Changing a minibinder against a phage tail terminator protein

The target is a phage tail terminator protein from Pseudoalteromonas, or possibly one domain of it. The site considered here is a set of beta strands and their neighbouring loops.

Target sequence: MVELTDNHLLASEPLKTALQAVPGIRHVQYLNELDELDQVQYTPTLFYLYFGDDISDKANAGASMQLKQTWLVVLVDRLGCEQSTGKLLTSTIRALAGKKTDMVGPWQRVNTPIKPRYTKGYGFFPLAFTSQFKMRGN

Starting design, a helical minibinder of 69 residues: SSDEEILEALREGLDEEAAAAVRRFMRALRKMGLSEDAVDDHARAFWDMLNEQIERRVRRVSRALRRAS

Predicted structure:
């Protein structure tokens, strides 16, 4: 189990690296910190953000705790080729689901009931993933 | 009750986090060159996704509080 020590959002870098490796993705954008960017190339873009922790009801408070972080991933793509969007979605899911590194345990895809949305020539495709971590309480 | 106060505080904190994330999402979409109408439509979809995650978490905490009482 990956231990969080001095960086609660340690998973952001391996997540970015995995998303940047998805074929056909032009840009990957972190939403918890939006640094000044010289240029943001148009679509397809993968946005990602950390959206909180769930601590197990049986977590060992005080000595150590186990927590499940939720990270959201949103594909924004220009409409015009359904097969291209479908391949991007499959590749994005495969880049994360079940994958792990030294800094993040295996990603688990979890439900998001929000359907894809198509408007103004763009598609919005939300995904959600979780990973387990541990950290010392005190 | 203190349970209701806990749930209300949780929702307020999550709403603030979601609002901040939506603002950052909108800024990024504008830098991509999307029109304001497209930014607004996608921001609403993003907010809906975040709100669904908030509702799930509030419901889980609510169940845990009832089980402890």
């Amino acid at each position: 189990m990956v231990e969080l020590t001095d960086n609660h959002l340690l998973a952001s870098e391996p997540l970015k690296t995995a998303l940047q490796a998805v074929p056909g993705i032009r840009h990957v954008q972190y939403l918890n910190e939006l640094d000044e960017l010289d240029q943001v190339q148009y679509t397809p873009t993968l946005f990602y953000l950390y959206f909180g922790d769930d601590i197990s009801d049986k977590a060992n408070a005080g000595a150590s705790m186990q927590l499940k972080q939720t990270w959201l991933v949103v594909l924004v793509d220009r409409l015009g080729c359904e097969q291209s969007t479908g391949k991007l979605l499959t590749s994005t899911i495969r880049a994360l689901a079940g994958k792990k590194t030294d800094m993040v345990g295996p990603w688990q895809r979890v439900n998001t009931p929000i359907k894809p949305r198509y408007t103004k020539g763009y598609g919005f495709f939300p995904l959600a993933f979780t990973s387990q971590f541990k950290m010392r309480g005190n | 009750s203190s349970d209701e106060e806990i749930l209300e505080a949780l929702r307020e904190g999550l709403d603030e986090e979601a609002a901040a994330a939506v603002r950052r999402f909108m800024r990024a979409l504008r830098k991509m060159g999307l029109s304001e109408d497209a930014v607004d439509d996608h921001a609403r979809a993003f907010w809906d996704m975040l709100n669904e995650q908030i509702e799930r978490r509030v419901r889980r905490v609510s169940r845990a509080l009832r089980r402890a009482s």

All structures and outcomes here are computed, so each gain or loss in binding is a prediction and has not been measured. Each candidate is made from the best design so far, called the baseline, and compared with it. The first baseline is the starting design, which has no reliable placement on the target, so its residues have no assignable contacts.

The first candidate carries p.Met32Gln, exchanging a nonpolar side chain in helix 1 for an amide. It is expected to be a weaker binder and is set aside. Its placement is also uncertain, so no contact explains the result.

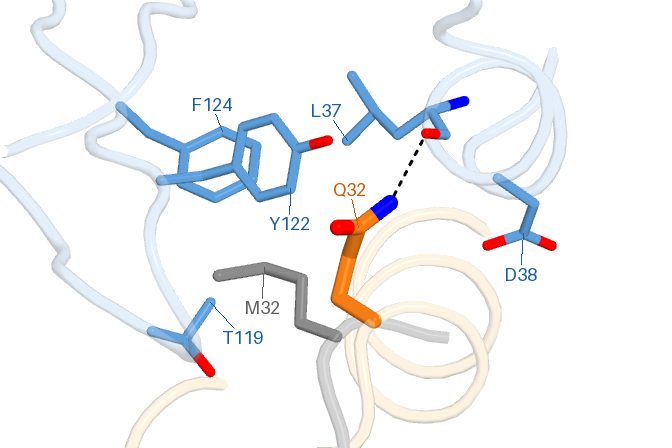
The change p.Met32Gln, with the old side chain gray, the new one orange and target residues, including Leu37, Tyr122 and Phe124, blue. Throughout, dashed lines are the polar contacts of just the one model drawn; only those that persist from model to model count as bonds in the text.

Next, p.Leu29Met replaces a branched helix 1 side chain, with no known partner, by a more flexible one. This candidate comes out behind in the prediction, again without a dependable pose to interpret.

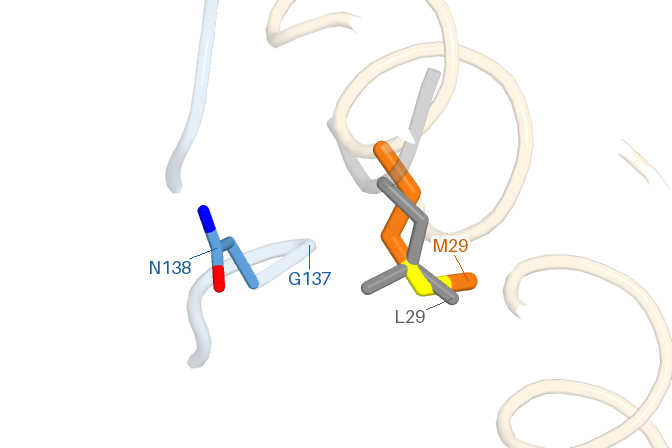
The change p.Leu29Met, with target Gly137 and Asn138.

Three aromatic residues enter together with p.Leu29Trp in helix 1 and p.Glu52Tyr and p.Arg57Tyr in helix 2, all at positions without established contacts. The combination is inferior by the score. Its pose stays unresolved, and no single change can be blamed.

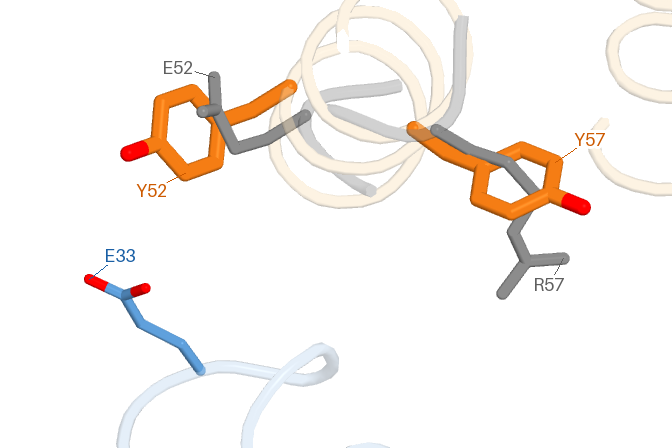
The changes p.Arg57Tyr and p.Glu52Tyr, with target Glu33.

With p.Leu50Lys, a helix 2 leucine of unknown role becomes positively charged. Predicted binding weakens. The binder still has no settled position, leaving the cause open.

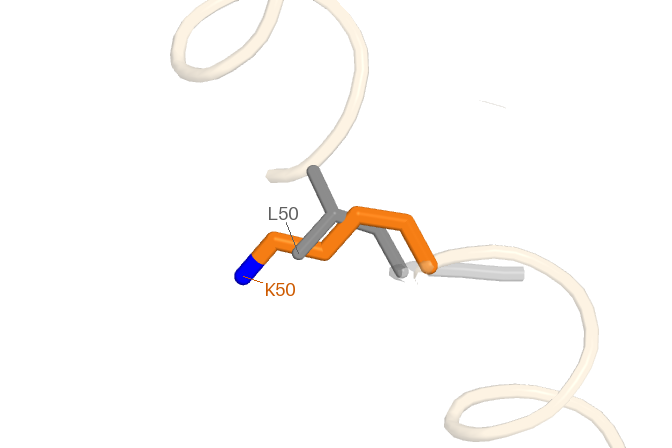
The change p.Leu50Lys, with no target residue near enough to draw.

Another candidate combines p.Arg24Lys and p.Phe25Met in helix 1 with p.Ala64Asp in helix 2, where the old residues likewise have no defined partners. It falls behind the baseline in the prediction, and offers no trustworthy contacts to say why.

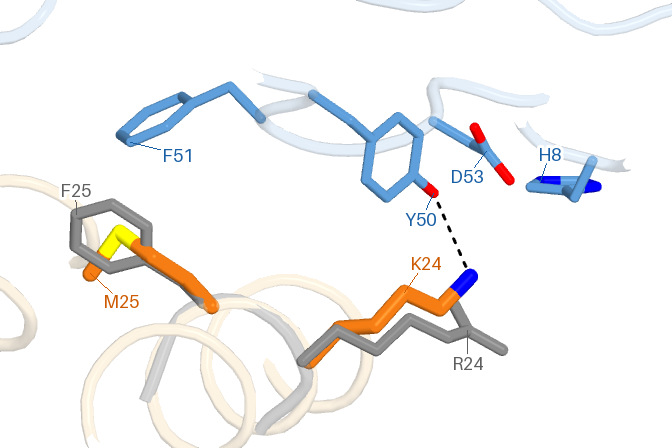
The changes p.Phe25Met and p.Arg24Lys, with target His8, Tyr50, Phe51 and Asp53.

On its own, p.Phe25His gives that same helix 1 position a smaller, more polar ring. A weaker binder is expected. The placement remains unclear, and the starting design stays the baseline.

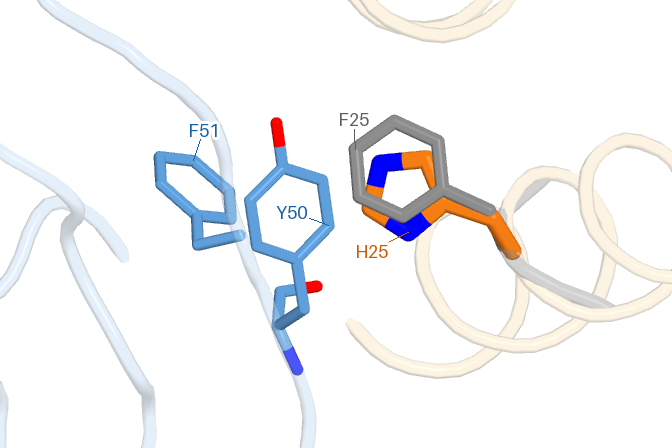
The change p.Phe25His, with target Tyr50 and Phe51.

In the loop between the helices, p.Leu34Met replaces another leucine without assigned contacts. This candidate comes out ahead in the prediction and becomes the baseline. The binder now has a defined pose, in which Met34 rests against target Tyr122. The longer, unbranched methionine may reach this ring more easily, and sulfur often sits well beside aromatic groups.

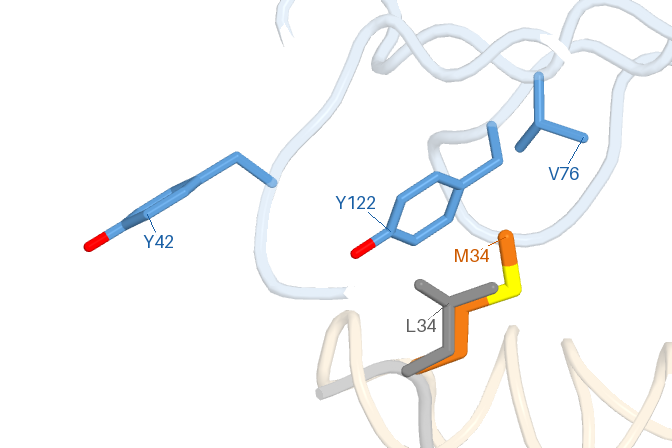
The change p.Leu34Met, with target Tyr42, Val76 and Tyr122.

In this baseline, binder Leu29 lies against target Phe47 and Val76, and p.Leu29Lys puts a charge in its place. The modelled interface deteriorates sharply, and the defined pose is lost. A likely reason is the cost of taking a charged amine out of water and placing it on a nonpolar surface.

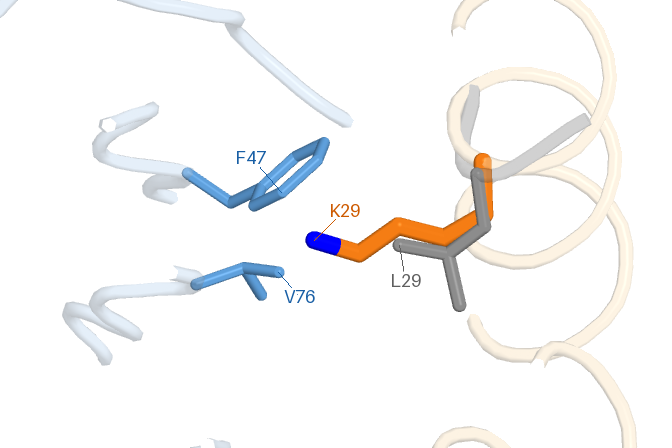
The change p.Leu29Lys, with target Phe47 and Val76.

The next candidate joins p.Ala28Ser, p.Leu29Gln and p.Met49Gly. In helix 1, Ala28 touches target Phe47, and Leu29 touches Phe47 and Val76. In helix 2, Met49 sits among target Leu72, Val74, Ile114 and Pro126. The result is far inferior by the score, with no reliable placement. Two nonpolar contacts turn polar, while glycine removes a side chain and tends to destabilize helices. Any of these could contribute.

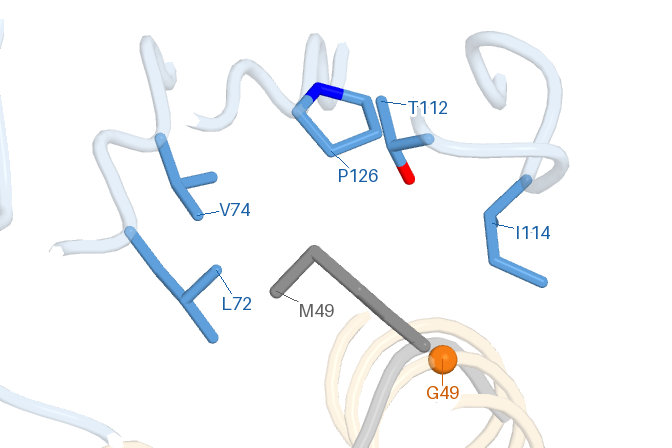
The change p.Met49Gly, with target Leu72, Val74, Ile114 and Pro126.

The changes p.Phe25Tyr, p.Ala28Val and p.Met32Gln all affect binder residues that meet target Phe47. Phe25 also contacts target Leu31, Val76 and Phe124, while Met32 reaches target Thr43 and Thr45. This candidate is expected to be a much weaker binder, and its pose is uncertain. Added polarity or crowding around Phe47 could be responsible, but the effects cannot be separated.

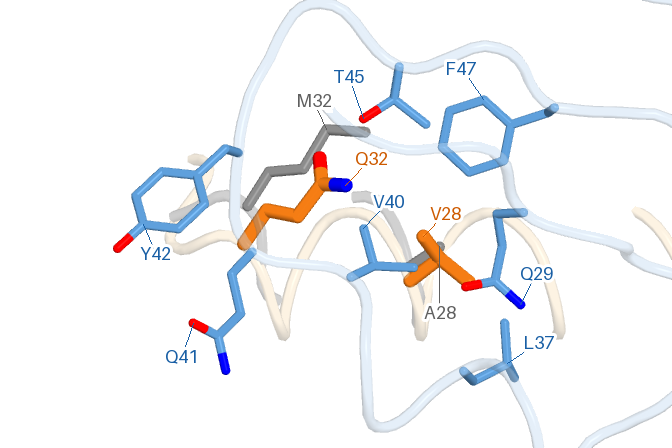
The changes p.Met32Gln and p.Ala28Val, with target residues including Gln41, Thr45 and Phe47.

Back in the loop, p.Met34Phe substitutes a ring for the methionine that touches target Tyr122. The candidate lands far behind in the prediction and cannot be placed with confidence. Since both leucine and phenylalanine fare worse than methionine, this position probably depends on a slender, flexible shape more than on hydrophobicity alone.

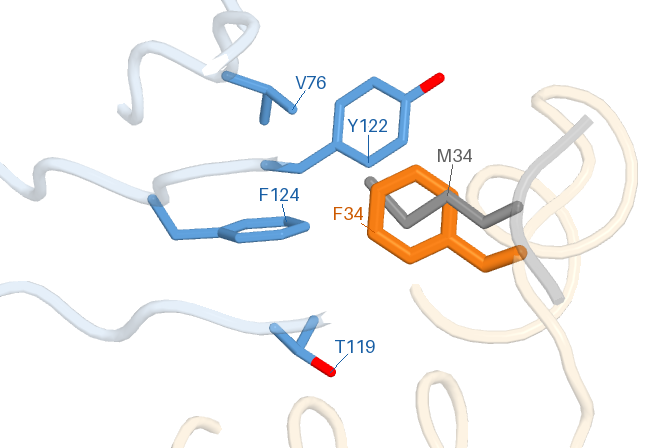
The change p.Met34Phe, with target Val76, Thr119, Tyr122 and Phe124.

The change p.Leu29Met now returns, in a baseline that has Met34 and holds Leu29 against target Phe47 and Val76. It is inferior by the score, and the pose becomes unreliable. Methionine has lost to leucine here in both backgrounds, suggesting that leucine's branched shape matters. The same exchange can thus help at one position and hurt at another.

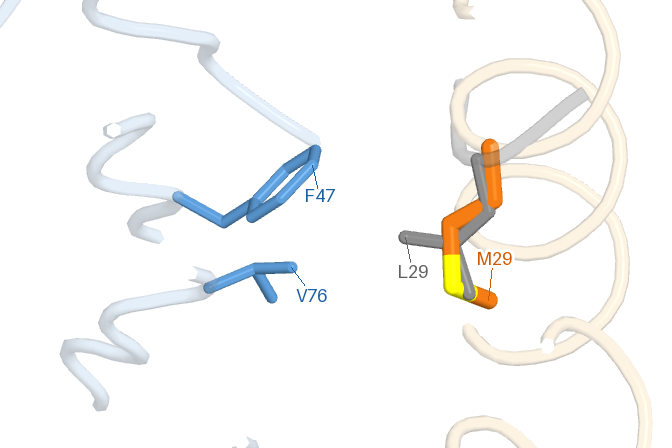
The change p.Leu29Met, with target Phe47 and Val76.

A further candidate carries p.Phe25His, p.Arg27Tyr and p.Glu52Asp. Binder Phe25 nestles among target Leu31, Phe47, Val76 and Phe124, Arg27 has no consistent partner, and Glu52 touches target Pro113. The modelled interface deteriorates greatly, leaving no clear pose. A polar histidine in that nonpolar cluster is a plausible cause, in line with its earlier result alone, though the other changes may share the blame.

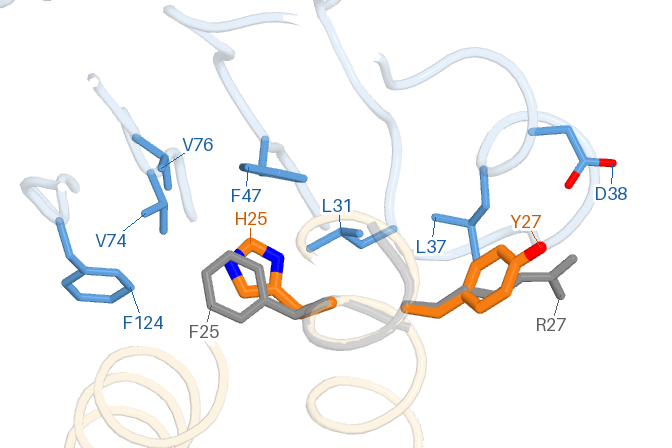
The changes p.Phe25His and p.Arg27Tyr, with target residues including Leu31, Phe47, Val76 and Phe124.

With p.Glu52Leu, the helix 2 glutamate beside target Pro113 becomes nonpolar. Predicted binding is essentially unchanged, and the baseline keeps Glu52. Leu52 touches both Pro113 and Ile114 of the target, while binder Lys31 gains packing against target Leu37 and a hydrogen bond to its backbone. Extra contacts do not necessarily make a better design.

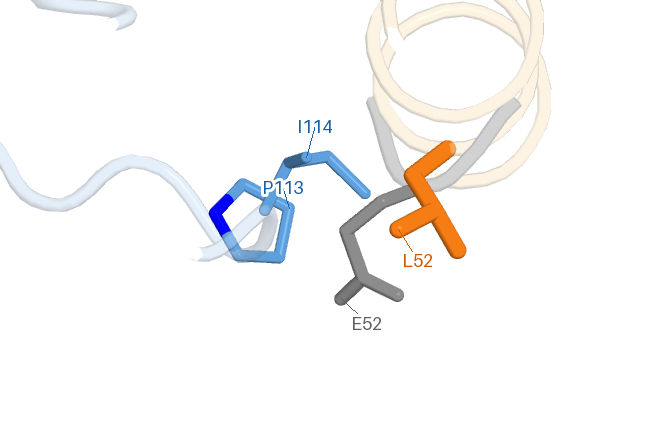
The change p.Glu52Leu, with target Pro113 and Ile114.

Also in helix 2, p.His42Leu replaces a histidine lying against target Thr119, Tyr122 and Phe124. The modelled interface improves greatly, and the change joins Met34 in the baseline. Leu42 contacts Thr119 and Phe124, and probably suits this aromatic surface because it has no polar ring nitrogens to bury.

The effect may also involve a shift across the interface. Binder Arg24 gains a hydrogen bond to the backbone of target Glu33, the backbones of binder Lys31 and target Gln41 form another, and binder Ala38 meets target Tyr122. Meanwhile, binder Leu29 loses touch with target Val76.

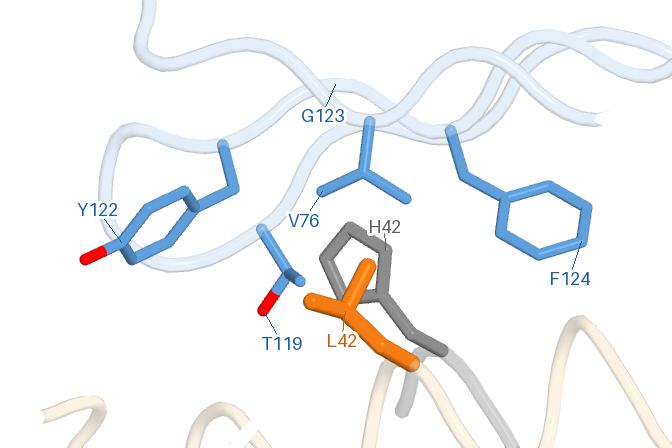
The change p.His42Leu, with target residues including Thr119, Tyr122 and Phe124.

The next candidate brings together p.Glu17Arg, p.Met49Leu and p.Gln53Met. Glu17, in helix 1, has no stable contact with the target. In helix 2, Met49 touches target Leu72, Val74 and Ile114, and Gln53 touches target Phe51, Leu72 and Pro113. This candidate is expected to be a stronger binder, and all three changes are kept.

Arg17 hydrogen bonds to the backbone of target Phe51. Leu49 fits against target Leu72, Pro113, Ile114 and Pro126, and Met53 against Phe51 and Pro113. Binder Ala18 and Leu50 no longer touch Phe51, and Lys31 loses its packing with target Gln41. Arginine can donate a hydrogen bond where glutamate cannot, and methionine may match nonpolar rings better than glutamine does, but the credit belongs to the set.

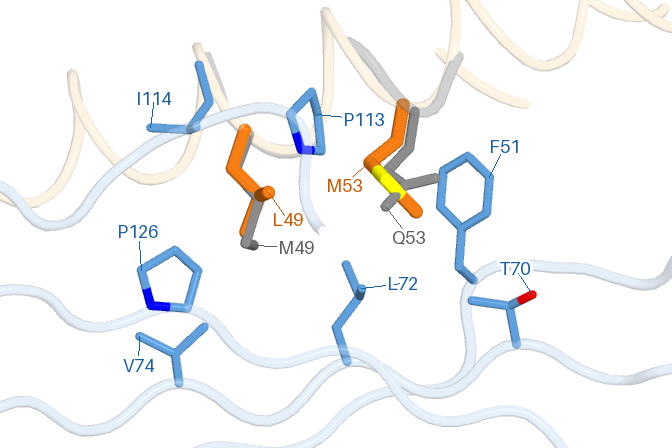
The changes p.Met49Leu and p.Gln53Met, with target residues including Phe51, Leu72, Pro113, Ile114 and Pro126.

That candidate is the best overall. It carries p.Glu17Arg, p.Leu34Met, p.His42Leu, p.Met49Leu and p.Gln53Met, has a confidently modelled interface, and comes out far ahead of the starting design in the prediction.

Final sequence: SSDEEILEALREGLDERAAAAVRRFMRALRKMGMSEDAVDDLARAFWDLLNEMIERRVRRVSRALRRAS

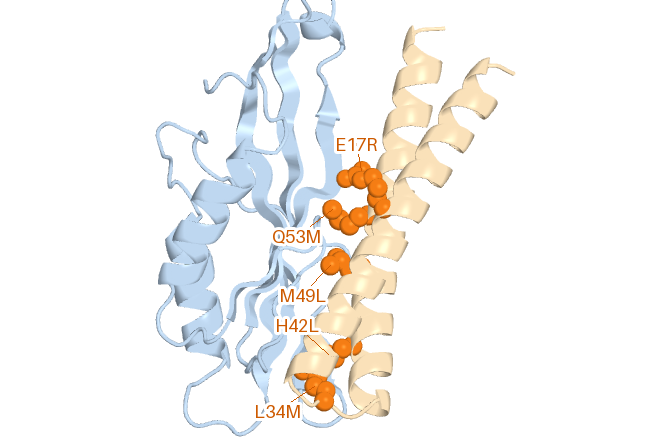
The whole final complex, with the target pale blue, the binder pale orange and side chains that differ from the start as orange spheres.

For this target, the predictions favor a nonpolar face, formed by both helices, laid across the strands. Binder Phe25, Ala28, Leu29 and Met32 gather around target Phe47, while binder Phe46 covers target Leu31, Leu49, Val74 and Phe124. The clearest individual preferences are a flexible methionine at binder position 34, beside target Tyr122, and leucine at position 42, against target Thr119 and Phe124. Nonpolar Leu49 and Met53 near target Pro113, with Arg17 as a hydrogen bond donor, are supported as a group.

Polar contacts border this face in the final model. Binder Arg24 and Lys31 hydrogen bond to the backbone of a target loop. Binder Asp41 and Asp48 form salt bridges with target Lys120 and Arg117, respectively, and binder Arg57 and Arg60 pair with target Asp54. These suggest complementary charges at the rim, although none is tested alone.

The predictions disfavor lysine or methionine at binder position 29 and phenylalanine at 34. In the starting background they also disfavor histidine at 25, glutamine at 32 and lysine at 50. Overall, they favor keeping the central face nonpolar and matching the shape of each side chain to its own patch of the target.